Side-chain substitutions in a minibinder against an EfeO-type cupredoxin-like protein

The target is an EfeO-type cupredoxin-like domain-containing protein from Actinomycetes. The site spans threonine-rich strands and neighboring loops that carry aromatic, methionine and polar side chains.

Target sequence: MSGSASTPSSSASQAVITIKDFAFDAPASVTAGATVTVVNNDTMSHTVTSTQKGAFDVTVAGGATGTFTAPAKSGTYDFVCSFHGNMKATLVVS

Starting binder, a helical design of 71 residues: MSAEEREFVAYFAENPDEFREFERRVRRIMERRARGEEDAEGEFNPSEAQFELMVRIWRAYREWRRRHGGQ

A model of the two together, with the target as the first chain:
């Protein structure tokens, strides 16, 4: 059954992590070294903190936007919010 | 107490299981610092400023909990 593509892929391969309802929504992948934008749609502060030391760590206040640079080495990088124990996701760098 | 600390204290008061996980992370980092060790176990890796805020929130919630007898 050919379901329609639910959503079109972002043009220009946008590197955006969105935070909403205490959950991360990460893109399918980002280009190594790209600037990643973090949009925090919650009213609480959250972080995007890699479990790999030194890879990335950004704090974004509620309603704010922050950025960090994707790692230069392709691979899969788990990340968490430092404040909220169940907030975790994976950034795929290609 | 800062606005950010108040915000997190209120959240953890409503979500004590989330606080338990947060506290485990704080304690684990504190223990590693006390031993002079790196956090090499695949755990998250906060900046010093971020960890300082985590400790402040941790202390603030524990004080709140002590005053309120566990909700």
């Amino acid at each position: 059954m050919s379901g329609s593509a639910s959503t079109p892929s972002s043009s220009a391969s946008q590197a955006v992590i969105t935070i909403k309802d205490f959950a991360f929504d990460a893109p399918a992948s980002v280009t190594a070294g790209a600037t990643v934008t973090v949009v925090n749609n919650d009213t609480m502060s959250h972080t995007v903190t890699s479990t790999q030391k030194g890879a990335f760590d950004v704090t974004v206040a509620g309603g704010a936007t922050g950025t960090f640079t994707a790692p230069a080495k392709s691979g899969t990088y788990d990340f968490v919010c430092s404040f909220h124990g169940n907030m975790k996701a994976t950034l795929v760098v290609s | 107490m800062s606005a950010e600390e108040r915000e997190f204290v209120a959240y953890f008061a409503e979500n004590p299981d989330e606080f338990r996980e947060f506290e485990r992370r704080v304690r684990r980092i504190m223990e590693r610092r006390a031993r002079g060790e790196e956090d090499a176990e695949g755990e998250f890796n906060p900046s010093e400023a971020q960890f300082e805020l985590m400790v402040r929130i941790w202390r603030a919630y524990r004080e709140w909990r002590r005053r309120h007898g566990g909700q």

At the start, binder helix 1 lies against target M44, S45 and H84, while helices 2 and 3 both meet target F83. The loop between those two helices reaches target T49, D57 and V80. All structures and outcomes here are computational predictions about the interface, not measurements. Each variant is made from, and compared with, the parent sequence, meaning the best design up to that point.

1. As a result of F8→P in helix 1, predicted affinity decreases. In the parent, the binder's F8 ring rests against target M44, S45, F83 and H84; the variant cannot be placed reliably on the target. Proline lacks the backbone NH that a helix uses for hydrogen bonding, so it may distort helix 1 as well as removing the ring. The parent sequence stays.

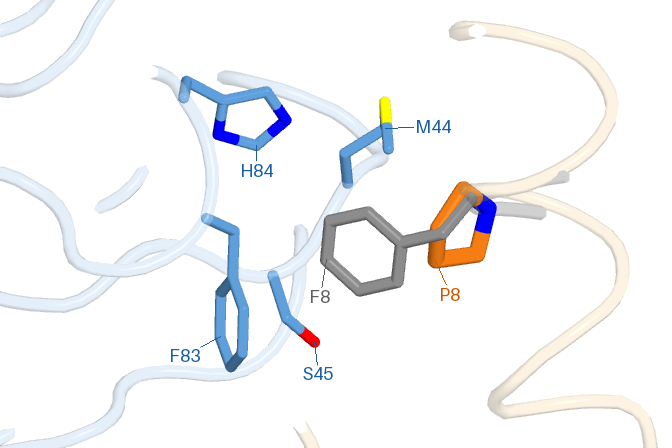
F8→P laid onto the parent's pose near target M44, S45, F83 and H84, with the old side chain gray, the new one orange and target residues blue. In every panel, a dashed line is a polar contact in that particular model; only those that persist from model to model count as bonds in the text.

2. Within the binder, the Y11→L and S47→N changes decrease its predicted affinity for the target. Binder Y11 in helix 1 sits against target F22, M44 and H84, and the loop backbone at binder S47 hydrogen-bonds to target D57. The variant has no dependable binding geometry. Losing the broad tyrosine ring is a plausible cause, but neither substitution is tested alone, and both are dropped.

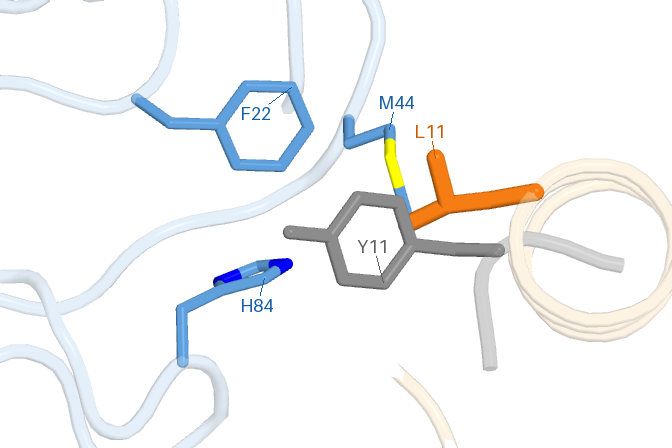
Y11→L beside target F22, M44 and H84.

3. Swap in F8→E and E43→Q, and the binder is predicted to bind much like the parent sequence. Binder E8 still meets target M44 and F83 and hydrogen-bonds to H84, though its packing with S45 is gone and binder E7 leaves target M44. Binder loop position 43 only grazes target T51 either way. The new bond may offset the lost packing. The parent is retained.

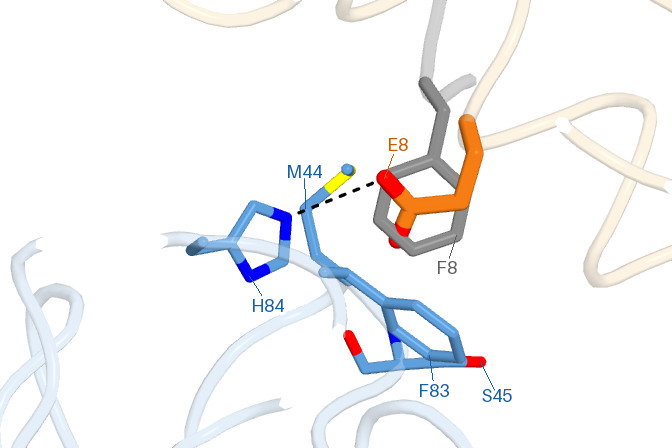
F8→E with target M44, S45, F83 and H84.

4. After E7→W, the binder shows a predicted loss in affinity relative to the parent sequence. Binder E7 in helix 1 lies against target M44. Tryptophan often pairs well with methionine, yet this variant yields no trustworthy complex, perhaps because the rigid indole fits the space poorly. E7 stays.

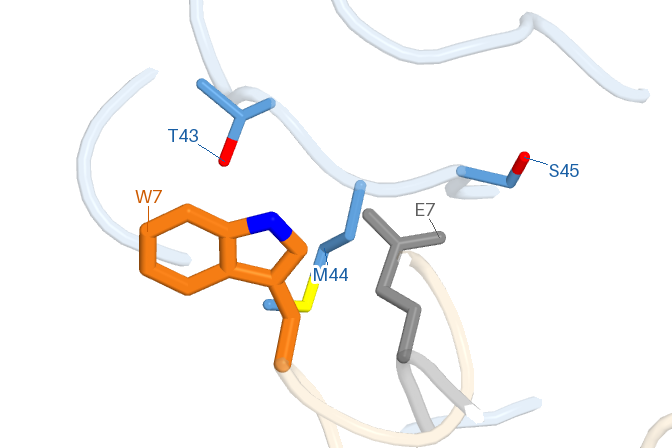
E7→W near target T43, M44 and S45.

5. As a result of R25→F in helix 2, computed affinity falls. Binder R25 donates a hydrogen bond to the backbone of target C81, which a phenyl ring cannot do. That missing bond is a likely reason, although the variant's placement is too uncertain to confirm it. The parent keeps its arginine.

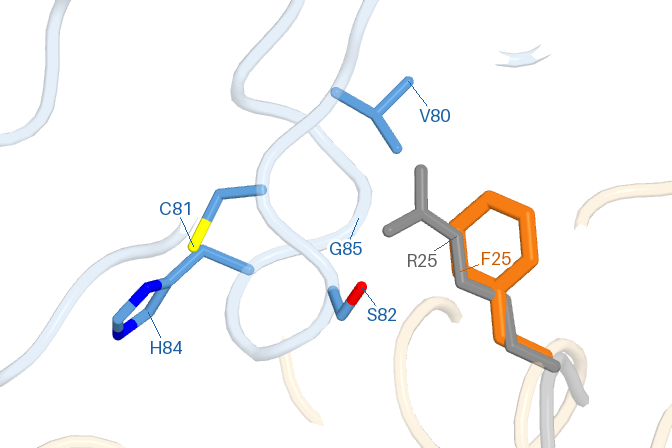
R25→F near target V80, C81, S82, H84 and G85.

6. Within the binder, the E4→L change increases its predicted affinity for the target. Binder E4 in helix 1 hydrogen-bonds to target S45, whereas leucine only brushes target S45, T59 and F83. Nearby binder E7 now packs against target S45 and bonds to both its side chain and its backbone, while binder M54 loses contact with target F83. The benefit may thus be indirect, with one glutamate leaving the serine free for another. This variant becomes the parent sequence.

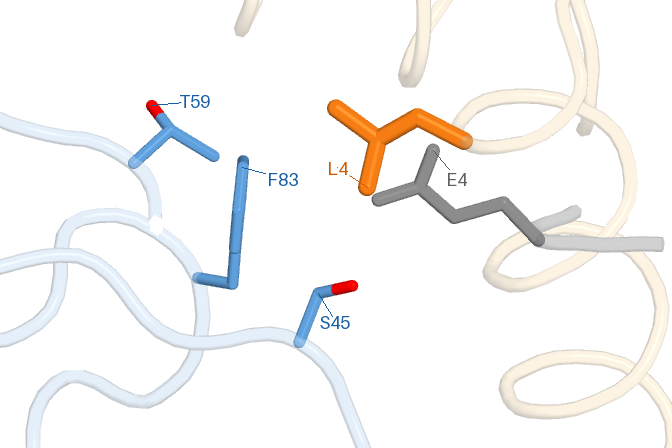
E4→L with target S45, T59 and F83.

7. Swap in E48→D and Q50→T, both in helix 3, and the design ends up a stronger predicted binder. Binder position 48 has no persistent partner before or after. Binder Q50 lies against target T49, D57 and S82, while threonine concentrates on D57 and hydrogen-bonds to it. Binder S47 also engages D57 and binder M54 regains target F83, although packing lapses between binder E7 and target S45 and between binder F44 and target T51. Better pairing around the aspartate may explain the gain, but neither substitution can be credited alone. Both carry forward.

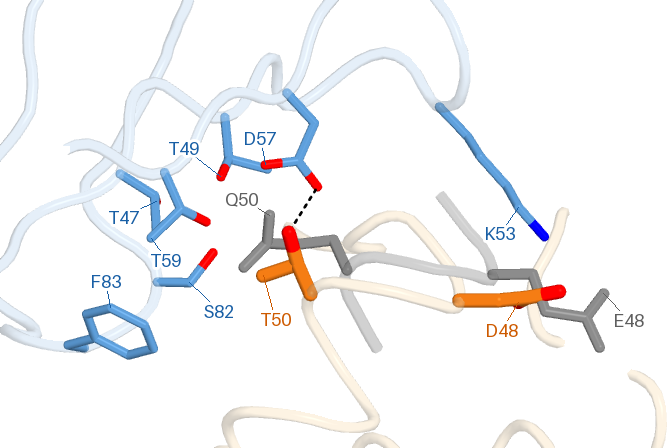
Q50→T and E48→D near target T47, T49, K53, D57 and S82.

8. After M54→W, the binder shows a large predicted loss in affinity relative to the parent sequence. Binder M54 in helix 3 fits against target S82 and F83. Methionine is slender and flexible, and tryptophan probably overfills its space, though there is no reliable model of the variant complex to show this. M54 remains.

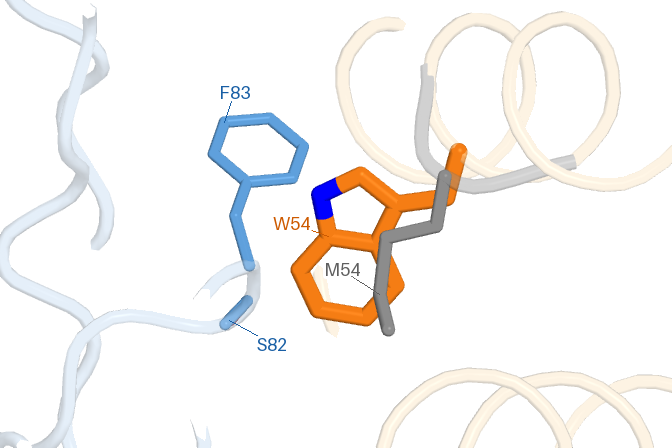
M54→W beside target S82 and F83.

9. As a result of P46→V in the binder's loop, predicted affinity decreases. Proline only skims target T49, D57 and S82, and valine skims S82 alone. The larger changes lie elsewhere: binder F44 comes away from target T49 and V80, and binder D39 loses its salt bridge to target K53. This suggests that proline's restricted backbone positions its neighbors. The parent is unchanged.

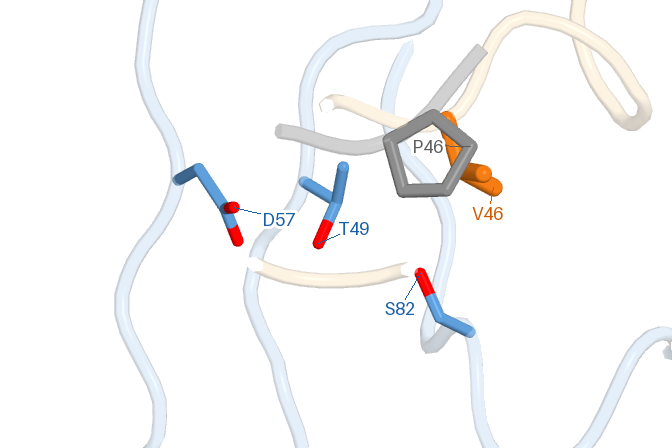
P46→V near target T49, D57 and S82.

10. Within the binder, the F8→L change leaves its predicted affinity about the same. Leucine keeps target F83 but gives up M44 and H84. Meanwhile binder L4 settles against target S45, and binder M54 loses target F83. Together with variant 3, this suggests that position 8 can manage without an aromatic ring. The substitution is not carried forward.

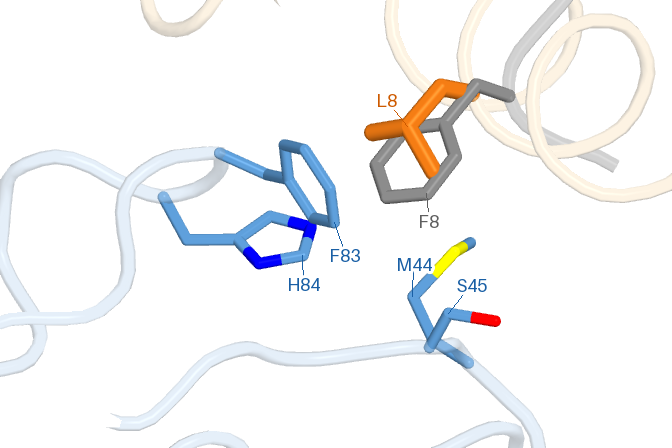
F8→L with target M44, S45, F83 and H84.

11. Swap in E7→H and the design ends up a much weaker predicted binder. Glutamate lies against target M44, whereas histidine makes only glancing contact with target T43 and M44. Binder T50 also stops packing against target D57. The ring may be a poor stand-in for a flexible acidic chain, but these modest changes do not fully explain so large a drop. E7 is kept.

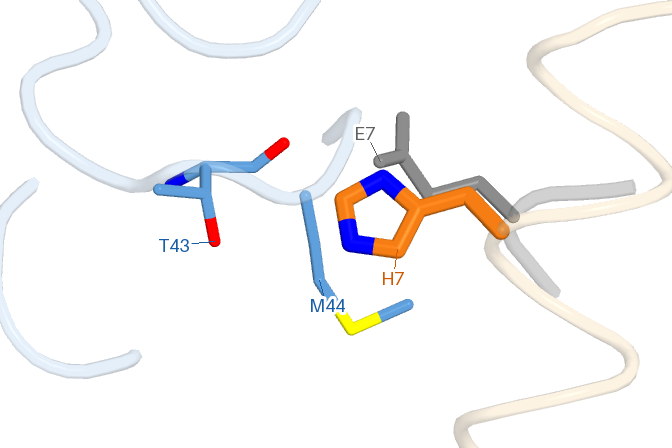
E7→H beside target T43 and M44.

12. After T50→M, the binder shows a large predicted gain in affinity over the parent sequence. Methionine gives up threonine's hydrogen bond to target D57 but stretches across target T47, D57 and S82. Binder E7 regains packing with target S45, binder F44 reaches target T51, and binder R25 bonds to the backbone of target S82. Broader coverage apparently outweighs the losses, which include binder S47's contacts with target D57 and binder D39's salt bridge to target K53. This variant becomes the parent sequence.

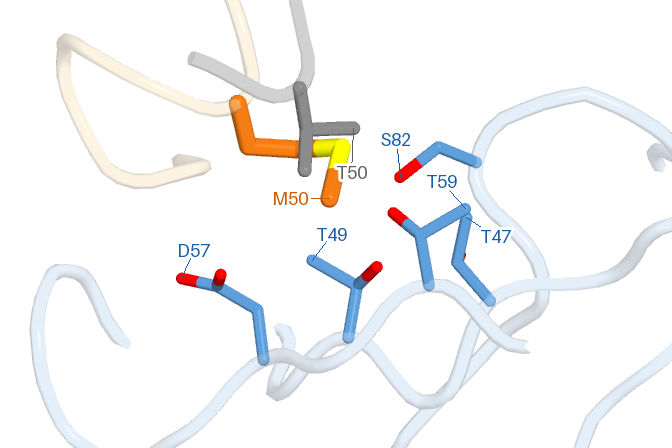
T50→M with target T47, T49, D57, T59 and S82.

13. As a result of F44→H in the binder's loop, predicted affinity falls sharply. Phenylalanine covers target T49, T51, V80 and S82; histidine keeps only the last two, adding a hydrogen bond to S82. Binder N45 loses its backbone bonds to target T51 and K53, and binder M54 leaves target F83. A nonpolar ring seems to suit these threonine and valine methyl groups and to hold the loop down. F44 stays.

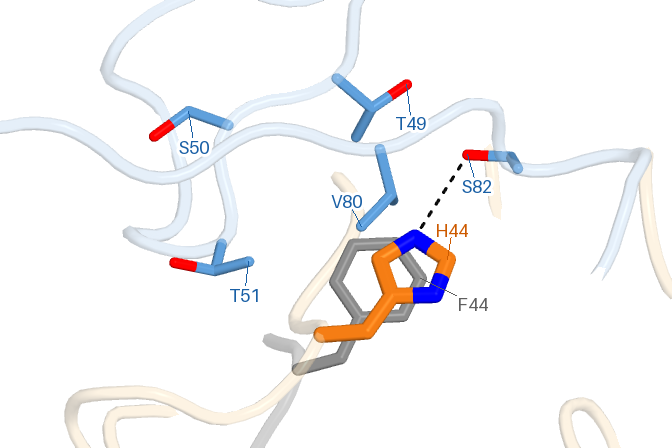
F44→H near target T49, S50, T51, V80 and S82.

14. Within the binder, the N45→Q change greatly decreases its computed affinity for the target. Binder N45 makes backbone-to-backbone hydrogen bonds with target T51 and K53 and leans on K53. Glutamine is only loosely in touch with target S50 through K53. Even one extra methylene may shift the loop enough to break that backbone pairing. The parent is retained.

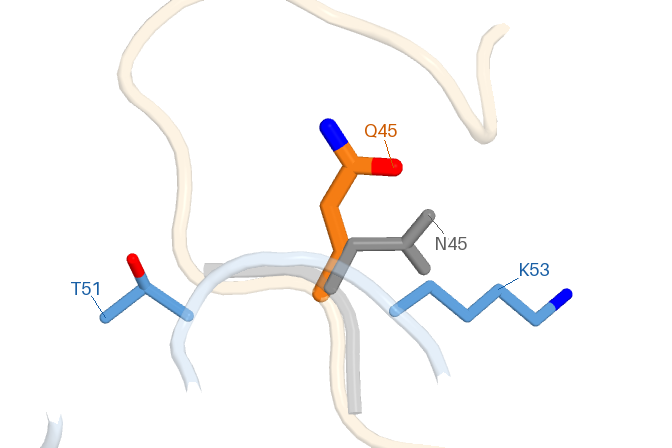
N45→Q beside target T51 and K53.

15. Swap in E7→D and R25→Q, and the binder is expected to bind far more weakly. In the parent, binder E7 hydrogen-bonds to target S45, and binder R25 to the backbone of target C81 and S82. Both replacements are polar but shorter, so they may fall short of those partners. The variant cannot be positioned with confidence, and the two effects cannot be separated. Neither is kept.

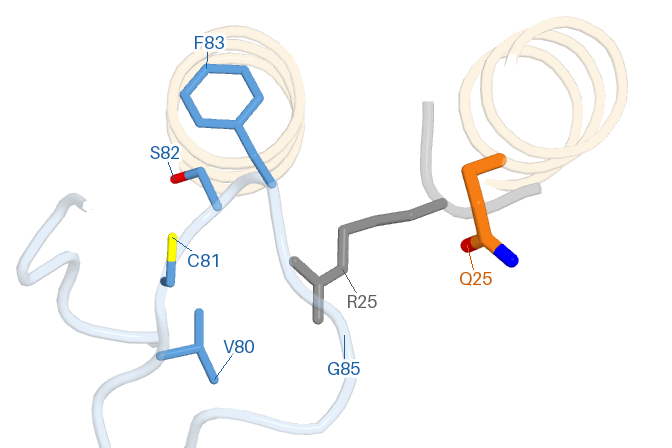
R25→Q laid onto the parent's pose near target V80, C81, S82, F83 and G85.

16. After P46→K, the binder shows a steep predicted loss in affinity relative to the parent sequence. Proline lightly touches target T49 and K53, while lysine hydrogen-bonds to target S82. Binder R25 shifts from the backbone of target C81 and S82 to that of F83, binder G42 gains a backbone bond to target T51, and binder F8 leaves target S45. As with valine, removing proline seems to rearrange the wider interface, and the new bonds do not compensate. P46 remains.

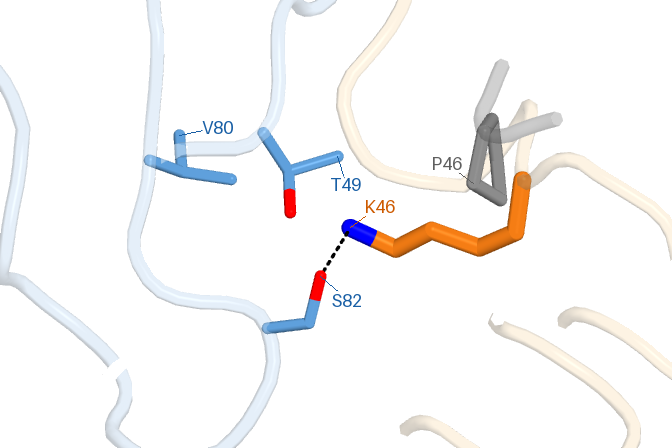
P46→K near target T49, V80 and S82.

17. As a result of F8→Y and F44→D, modelled affinity decreases greatly. Binder Y8 preserves the ring's contacts and adds hydrogen bonds to target H84 and the S45 backbone, and binder F22 gains target S82. Binder D44, however, abandons target T49, V80 and S82 and scarcely reaches T51. Variant 13 makes position 44 the likelier cause, though tyrosine's own effect is unknown. Both substitutions are dropped.

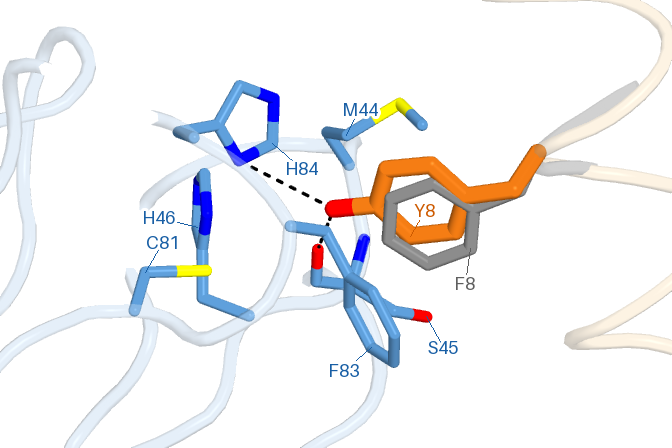
F8→Y with target M44, S45, H46, C81, F83 and H84.

18. Within the binder, the E7→G and R25→P changes sharply reduce its predicted affinity for the target. They remove the side chains that bond to target S45 and to the backbone of target C81 and S82, and no credible bound arrangement emerges. Glycine and proline also tend to destabilize helices, so lost bonds and a disturbed fold could each contribute. The parent stays.

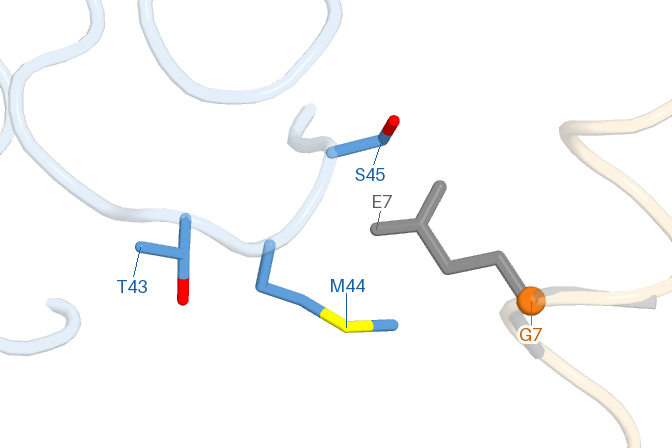
E7→G laid onto the parent's pose near target T43, M44 and S45.

19. Swap in E7→F and the design ends up a far weaker predicted binder. Phenylalanine might lie against target M44, but it cannot reproduce glutamate's hydrogen bonds to the side chain and backbone of target S45. With no reliable placement for the variant, lost bonding and added bulk are both inferences. E7 is retained.

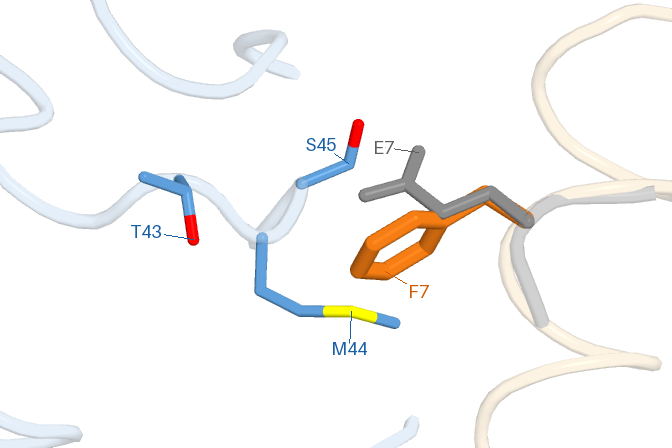
E7→F laid onto the parent's pose near target T43, M44 and S45.

The best design overall is variant 12, which differs from the start by E4→L, E48→D and Q50→M. Its predicted binding is far stronger than the start's, and its interface is modelled with confidence.

Final sequence: MSALEREFVAYFAENPDEFREFERRVRRIMERRARGEEDAEGEFNPSDAMFELMVRIWRAYREWRRRHGGQ

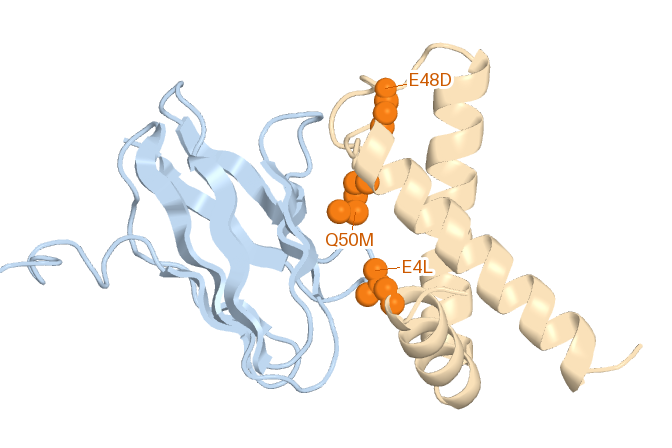
The whole final complex, with the target pale blue, the binder pale orange and side chains that differ from the start as orange spheres.

The predictions favor a binder that covers the target's strands and the loop around F83 with well-fitted nonpolar side chains. Methionine is the best residue tried at binder position 50, spanning target T47, D57 and S82, and phenylalanine suits position 44, over target T49, T51 and V80. Binder F8, F22, L53, M54 and I57 surround target F83, while binder Y11 covers target F22, M44 and H84. Position 8 also tolerates leucine.

Among polar contacts, the predictions favor glutamate at binder position 7 for target S45, with leucine nearby at position 4, and arginine at position 25 for the backbone of target C81 and S82. Binder N45 pairs with the target backbone, and P46 appears to shape that loop. In the final model, binder S47 bonds to target D57, and binder E38 and D48 form salt bridges with target K53, though none of these is tested alone. The substitutions to avoid, by these predictions, are rings at positions 7 and 25, tryptophan at 54, polar residues at 44, proline within the contacting helices, and replacements of N45 or P46.